The surface this binder covers runs across helices, strands and a neighboring loop of a DUF6968 domain-containing protein from Leptospira. It mixes aromatic and aliphatic side chains with polar groups and several positive charges. The binder, a 63-residue minibinder, lays its second and third helices against it.

Target sequence: MKSKYKLGTVIAQREIRIQFGKKKYEITIKIGKPILHPEPDLDWYCPFQILGIATEHVSSKIFISIGFDSVNAIHQALVLAGIFLSSYLRKKHPELKRLNPKDFDLPQAMTLKRIRLEEFLRKFRKKHFTVEWKSSSSNSESWI

Starting binder: MEELMKYSNGANQENVRLFLRNIDIFFSAALADASEESRADWQDVFADSQETVKQQVEEFIAQ

Predicted structure:
């Protein structure tokens, strides 16, 4: 798996330093440029890498997130990084039971901005036009 | 708030499906090369990650 995807151009990076007693983590999150998959009908993917976690096979891998556009793929990667980091560190350090993605300034799966935009679009669509959201399911419609 | 969810439920549902799919993609890749010693830990982190996303969605809906 590690040889299939390349990180490519790094478009965003976060350095996180954490200390719990004697244990120190120096974590780097690298976000690569999202790429439209070259095959027709496939979505965007965002390559990313997480360095400084205890297992070397995670640090050596380039992971991807799937999104319905390039912005969504980046968002999915950032949310995934936060969920993984919080889950991993809670597993290794049970005293950190309240650790969550916000402690790393990383987004959660649902945000207030998305609610406000959807509310605006709902009211706007009622008066002006209809906007269809692309679905990633097998029943999805292309809107490109 | 309930009206917001009514009009946005489809988009929110697809986003949640993508988060869960991306969690599956991530942990499938991590588990593929995981050592025997670390595999159980990775499976626990995987389950906790899935539960974390579900809890975030539940908290959002309950607002």
């Amino acid at each position: 798996m590690k040889s299939k995807y390349k990180l490519g151009t790094v478009i965003a990076q976060r350095e996180i330093r954490i200390q719990f007693g004697k244990k120190k983590y120096e974590i780097t999150i690298k976000i690569g440029k999202p790429i439209l998959h070259p095959e027709p009908d496939l979505d965007w993917y965002c390559p990313f890498q997480i360095l400084g976690i205890a297992t070397e096979h995670v640090s050596s891998k380039i992971f991807i997130s799937i999104g319905f556009d390039s912005v969504n793929a980046i968002h999915q990667a950032l949310v995934l990084a936060g969920i993984f980091l919080s889950s991993y560190l809670r597993k290794k350090h049970p005293e950190l039971k309240r650790l969550n993605p916000k402690d790393f300034d990383l987004p959660q799966a649902m945000t207030l901005k998305r609610i406000r935009l959807e509310e605006f679009l709902r009211k706007f669509r009622k008066k002006h036009f209809t906007v269809e959201w692309k679905s990633s399911s097998s029943n999805s419609e292309s809107w490109i | 708030m309930e009206e917001l969810m009514k009009y946005s439920n489809g988009a929110n549902q697809e986003n949640v499906r993508l988060f869960l799919r991306n969690i599956d993609i991530f942990f499938s890749a991590a588990l593929a090369d995981a050592s025997e010693e670390s595999r159980a830990d990775w499976q626990d982190v995987f389950a906790d990650s899935q539960e974390t996303v579900k809890q975030q969605v539940e908290e959002f809906i309950a607002q």

Nothing here is measured in a lab: the structures are computed, and so is every outcome. Each step makes one replacement in the incumbent, the best design so far.

In step 1, the binder is altered by Ala30→Leu, and its predicted grip on the target tightens. In the second helix, alanine offers only a backbone hydrogen bond to the target's His57. Leucine reaches far enough to rest against both His57 and Phe63, and the binder's Trp42 also picks up the target's Tyr88. Covering more aromatic surface is the likely benefit, and Leu30 is carried forward.

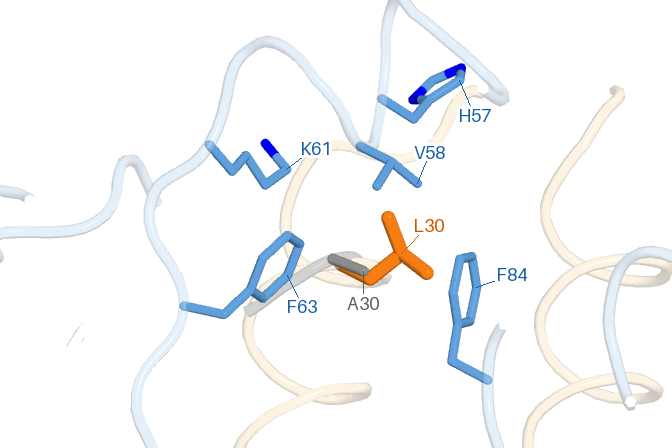
Ala30→Leu, with the old side chain in gray, the new one in orange, and the target's His57, Val58, Lys61, Phe63 and Phe84 in blue. Only one of the repeated predictions is pictured each time, with dashes for its possible hydrogen bonds; the description keeps to bonds found in a majority of the models.

Step 2's variant, Asp33→Gln, behaves in the model as a badly compromised binder. The aspartate, farther along the second helix, forms a salt bridge with the target's Lys61. Glutamine still touches that lysine and hydrogen-bonds to the backbone of the target's Met1, but these neutral contacts appear to be a poor substitute for a charge pair. Asp33 stays.

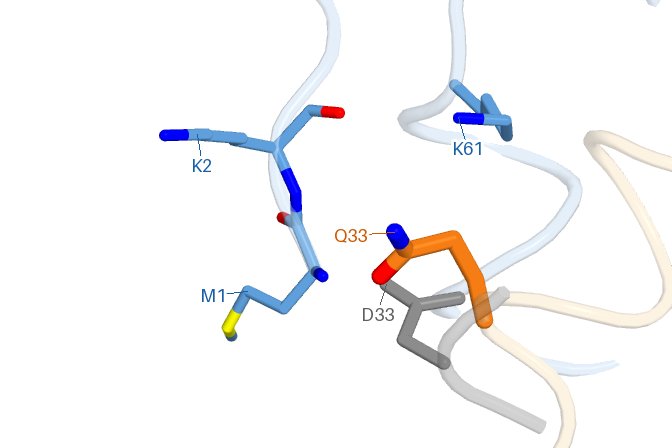
Asp33→Gln beside the target's Met1, Lys2 and Lys61.

Here's what Asn22→His does in step 3: it sharply lowers predicted affinity. From the second helix, asparagine hydrogen-bonds to the target's Gln76 and the backbone of Ile66, while nestling against Ser65 and Leu80. The histidine variant cannot be placed reliably, so its contacts are unknown. A bulkier ring may be unable to reproduce the amide's bonding geometry. Asn22 is retained.

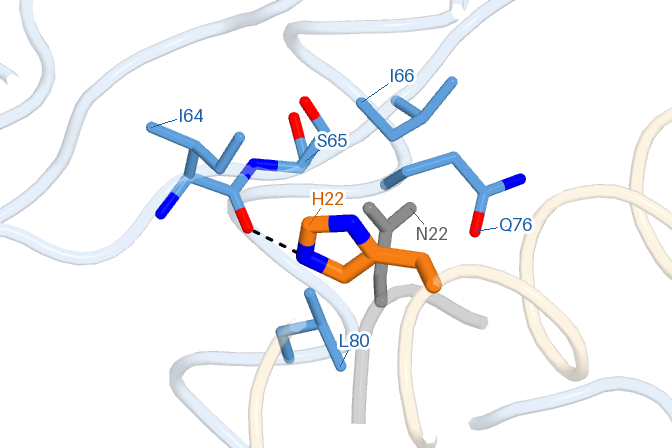
Asn22→His with the target's Ser65, Ile66, Gln76 and Leu80.

If Val45→Trp is introduced, as in step 4, the computed verdict for binding is severe impairment. This third-helix valine sits among the target's Phe84, Ser87, Tyr88 and Lys91. No trustworthy arrangement of the complex emerges with tryptophan, but a reasonable guess is that its double ring overfills a space suited to valine. The incumbent is unchanged.

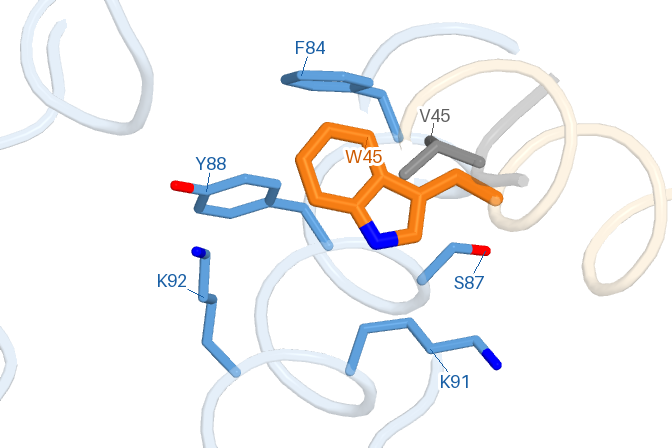
Val45→Trp with the target's Phe84, Ser87, Tyr88 and Lys91.

Versus the incumbent, step 5's Asp41→Phe variant is predicted to be the stronger binder. The third helix gives up a salt bridge to the target's Lys91 and instead lays a ring against Tyr88, Lys91 and Lys92. Lysine has a long hydrocarbon stem beneath its charge, so this patch plausibly rewards nonpolar cover. Although the binder's Asn15 loses its hydrogen bond to the target's Gln76, Phe41 joins the incumbent.

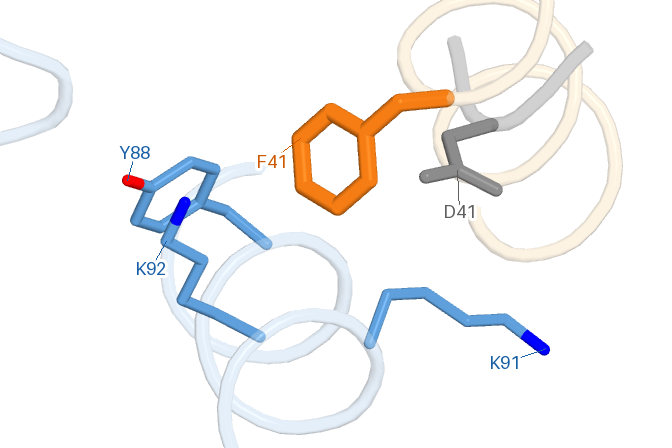
Asp41→Phe beside the target's Tyr88, Lys91 and Lys92.

Step 6 alters the binder by Glu14→Ala, leaving its modelled grip about as it was. The glutamate, in the second helix, has no consistent partner on the target. Alanine touches the target's Phe68, and the binder's Phe60 meets the target's Leu112, but these additions apparently count for little. Glu14 remains.

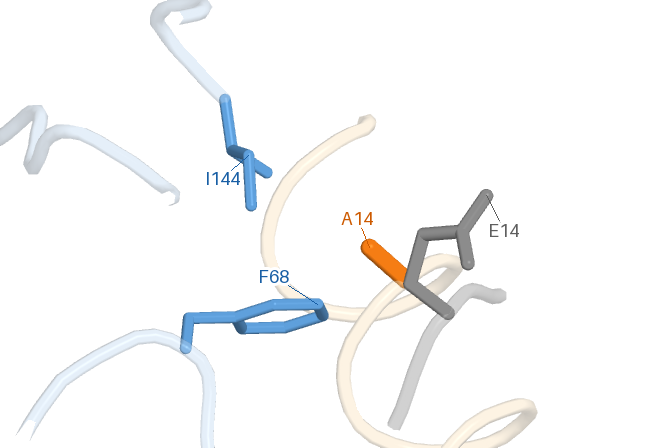
Glu14→Ala with the target's Phe68 and Ile144.

In step 7, variant Glu59→Tyr behaves in the prediction as a binder roughly equivalent to the incumbent. The third-helix glutamate only grazes the target's Gln108, whereas tyrosine leans on Ala109 and the binder shifts position. Its Arg21 and Ile25 gain contacts on the target strand carrying Ile64 and Ile66, while contacts from its Asn12, Phe19 and Phe27 are lost. Gains and losses seem to cancel, and the replacement is set aside.

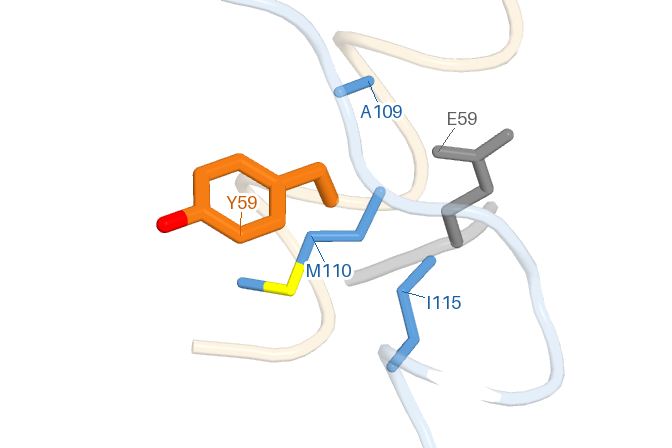
Glu59→Tyr near the target's Ala109, Met110 and Ile115, with the old binder superimposed on the new pose.

Step 8 brings Phe19→Val, and here's what it does: it raises expected affinity. In the second helix, phenylalanine lies against the target's Gln76 and Val79, while valine contacts Val79 and Ala109. The binder's Asn15 now hydrogen-bonds to the target's Gln76 and Ala109 backbone in place of Asn72, and the binder's Ile23 reaches the target's Ile83. The smaller side chain may let its neighbors settle into a better fit. Val19 is adopted.

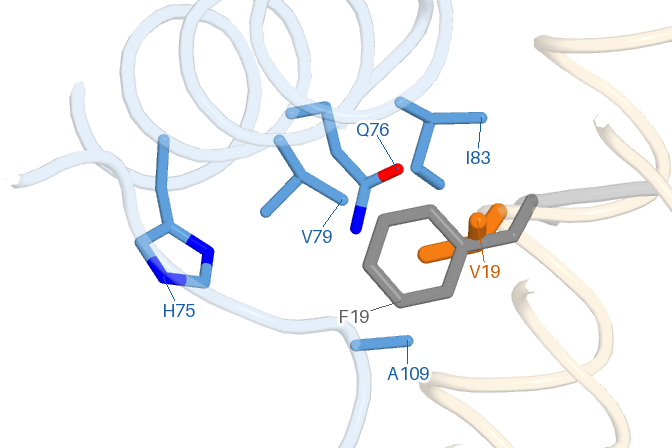
Phe19→Val with the target's Gln76, Val79, Ile83 and Ala109.

If Asn12→Glu is introduced in step 9, the predicted verdict is essentially no change. Either side chain at this second-helix position rests on the target's Met110, suggesting that the contact is indifferent to the added charge. The binder's Gln63 also meets the target's Leu112, to no evident advantage. The incumbent keeps Asn12.

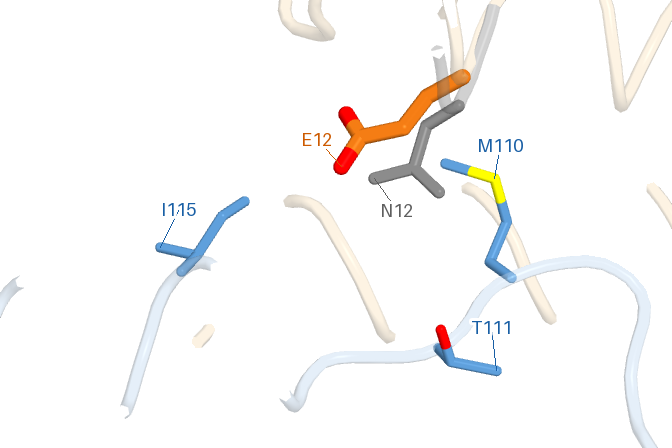
Asn12→Glu beside the target's Met110, Thr111 and Ile115.

Step 10 repeats Glu14→Ala, now with Val19 in place, and versus the incumbent the variant is probably about as good a binder, according to the model. This time neither glutamate nor alanine makes a lasting contact with the target. Both tests suggest that this side chain contributes little, and Glu14 again stays.

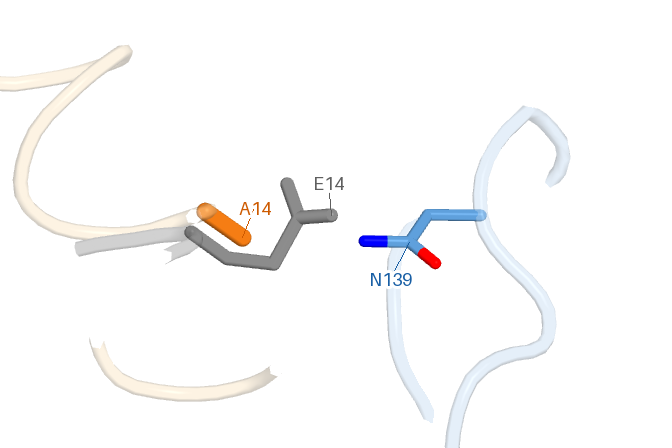
Glu14→Ala with the target's Asn139.

The binder is altered by Leu30→Ile in step 11, and its computed grip holds about steady. In the current incumbent, leucine touches the target's His57, Val58, Lys61 and Phe63. Isoleucine, which branches closer to the backbone, keeps only Val58 and Phe63, and the binder's Ile25 leaves the target's Ile64. Reaching that nonpolar patch, which alanine does not do, may be what matters most here. Leu30 is retained.

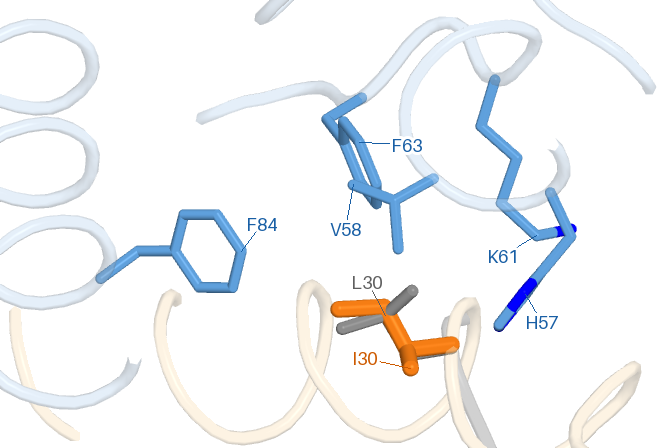
Leu30→Ile among the target's His57, Val58, Lys61, Phe63 and Phe84.

Variant Ser49→Ala, in step 12, behaves as a near equal of the incumbent in predicted binding. This third-helix serine hydrogen-bonds to the target's Ser87 through both its hydroxyl and its backbone. Alanine preserves only the backbone bond, so the hydroxyl looks dispensable. Elsewhere, the binder's Gln63 gains the target's Leu112 as the binder's Val45 loses the target's Phe84. Ser49 remains.

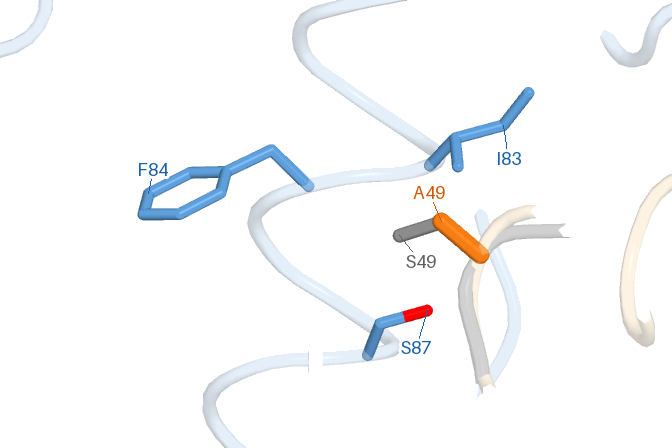
Ser49→Ala beside the target's Ile83, Phe84 and Ser87.

Here's what Leu18→Pro does in step 13: it greatly lowers modelled affinity. Leucine lies against the target's Ile66 and Gln76, while proline scarcely reaches Gln76. The binder's Asn15 also loses its hydrogen bonds to the target's Gln76 and Ala109. Proline lacks the backbone NH that a helix relies on, so it probably distorts the second helix as well as removing useful packing. Leu18 stays.

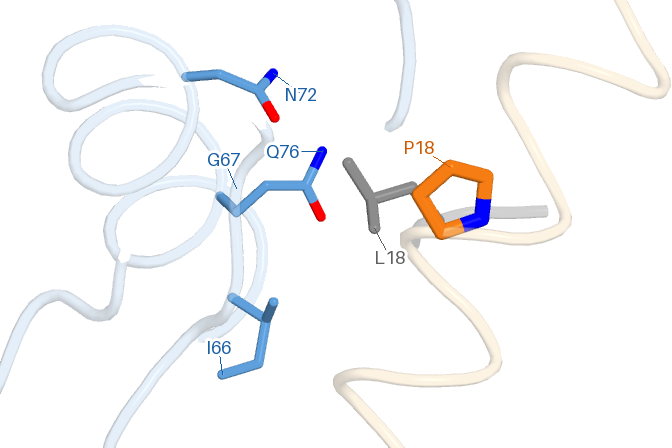
Leu18→Pro with the target's Ile66, Gly67, Asn72 and Gln76.

If Phe26→Trp is introduced in step 14, the expected verdict for binding is major impairment. From the second helix, phenylalanine fits into a hydrophobic pocket formed by the target's Phe48, Ile50, Phe63, Leu80 and Phe84. Tryptophan loses Phe48 and Ile50, and the binder's Ile25, Phe27 and Leu30 shed contacts too. The larger ring seems unable to sit as deeply, unsettling its neighbors. The incumbent keeps Phe26.

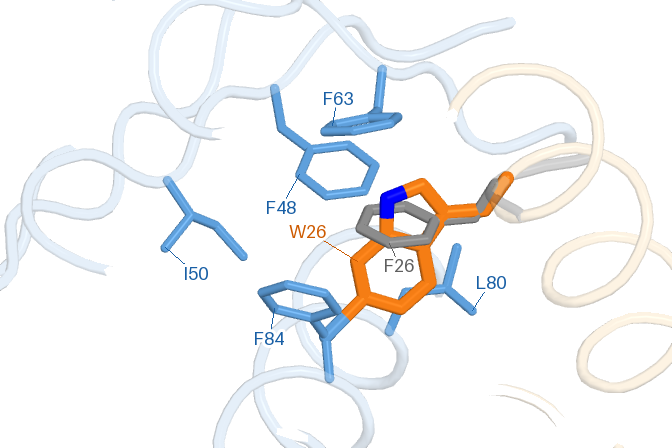
Phe26→Trp among the target's Phe48, Ile50, Phe63, Leu80 and Phe84.

Versus the incumbent, the Ser8→Leu variant of step 15 is computed to be the stronger binder. Position 8 lies in the loop before the second helix, where serine and leucine alike only brush the target's Met110. The other change is a loss, between the binder's Phe26 and the target's Leu80, so the contacts do not explain the gain. Leu8 is carried forward.

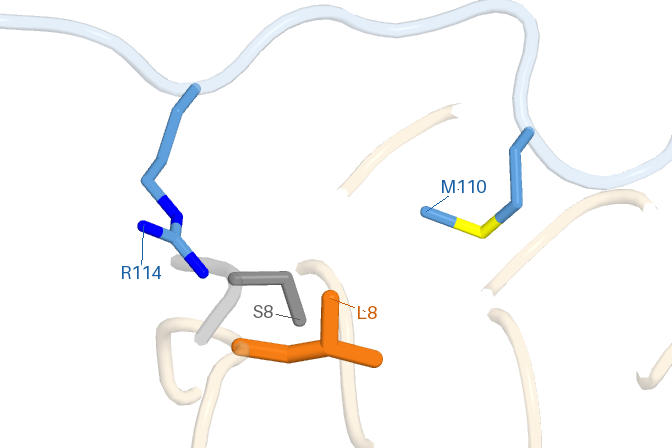
Ser8→Leu near the target's Met110 and Arg114.

In step 16, the binder is altered by Leu8→Tyr, and its predicted grip loosens. Where leucine hardly meets the target, tyrosine lies against the target's Leu112 and Leu117 and hydrogen-bonds to the Leu112 backbone. The binder's Asp44 even gains a salt bridge to the target's Lys91. Once again, the contacts at this loop position fail to account for the result. Leu8 stays.

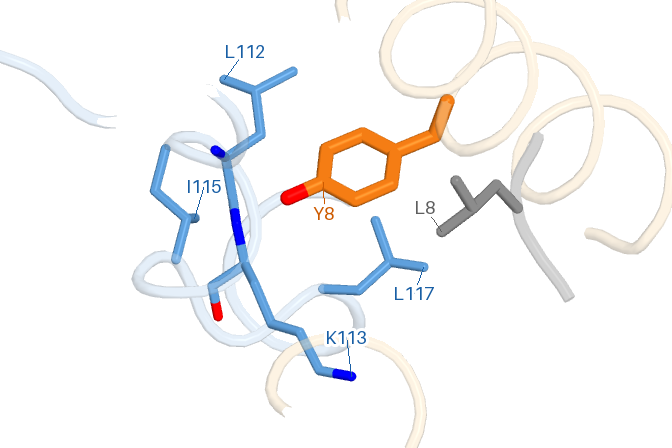
Leu8→Tyr near the target's Leu112, Lys113, Ile115 and Leu117, with the old binder superimposed on the new pose.

Step 17's variant, Val57→Tyr, behaves as a weaker binder in the model. Both side chains rest on the target's Met110 from the third helix, and the binder's Val53 gains a contact with the target's Ile83. No lost contact explains the decline, though the large ring finds no new partner and may be harder to accommodate. Val57 is retained.

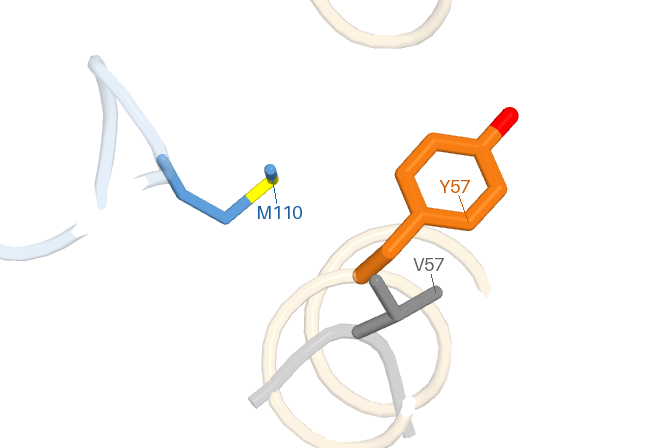
Val57→Tyr beside the target's Met110.

Here's what Ala29→Gln does in step 18: it leaves predicted affinity about the same. Alanine, in the second helix, touches the target's Phe63 and makes a backbone hydrogen bond to Lys61. Glutamine keeps Phe63, reaches the target's Met1 and bonds to the Ile62 backbone instead. There appears to be room for a longer side chain but little reward for it, so Ala29 remains.

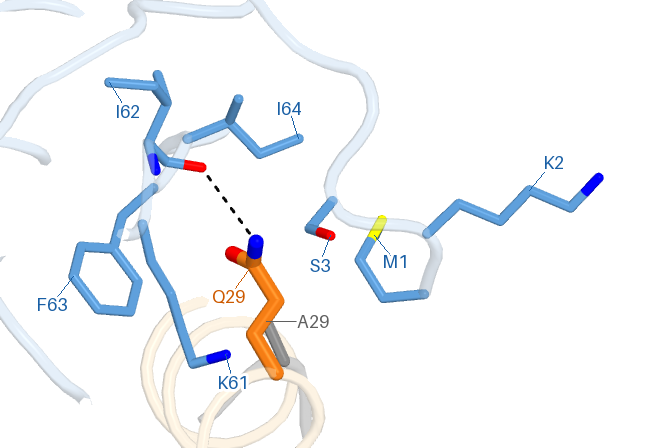
Ala29→Gln with the target's Met1, Lys61, Ile62 and Phe63.

The best design overall is the incumbent from step 15, which combines Ser8→Leu, Phe19→Val, Ala30→Leu and Asp41→Phe. It is predicted to bind far better than the starting binder, and its interface is modelled with confidence.

Final binder: MEELMKYLNGANQENVRLVLRNIDIFFSALLADASEESRAFWQDVFADSQETVKQQVEEFIAQ

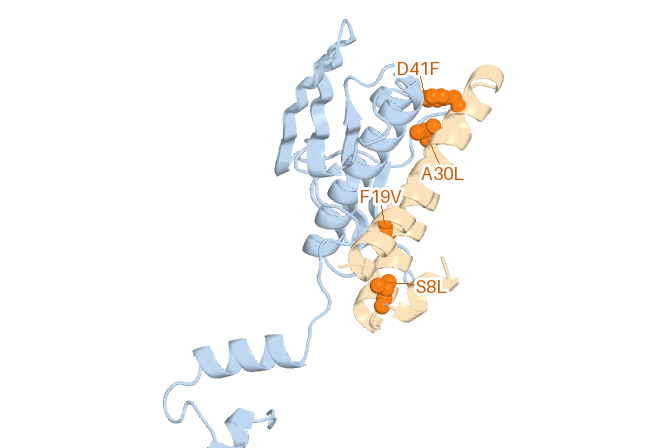
The whole final complex, with the target in pale blue, the binder in pale orange and the side chains that differ from the start as orange spheres.

So what does this target want from a binder? Along the second helix, the predictions favor closely fitted nonpolar side chains alongside specific polar contacts. Phenylalanine at binder position 26 fills the pocket around the target's Phe48, Ile50, Phe63 and Phe84. Leucine or isoleucine at 30 covers the target's Val58 and Phe63, leucine suits 18, and valine does better than phenylalanine at 19. The polar residues to preserve are the binder's Asn22, bonded to the target's Ile66 backbone and Gln76, and the binder's Asp33, paired with the target's Lys61.

On the third helix, the predictions favor compact valines at 45 and 57, and phenylalanine over aspartate at 41, against the target's Tyr88, Lys91 and Lys92. In the binder's loop, leucine at 8 outranks serine and tyrosine for reasons the contacts leave open. Binder positions 12, 14, 29, 49 and 59 tolerate the replacements tried.

The changes to avoid, because they are predicted to weaken binding, are bulkier rings at 26, 45 and 57, proline at 18, histidine at 22 and neutral glutamine at 33. On this surface, the computed results suggest that how well a side chain fits matters more than how much of the target it touches.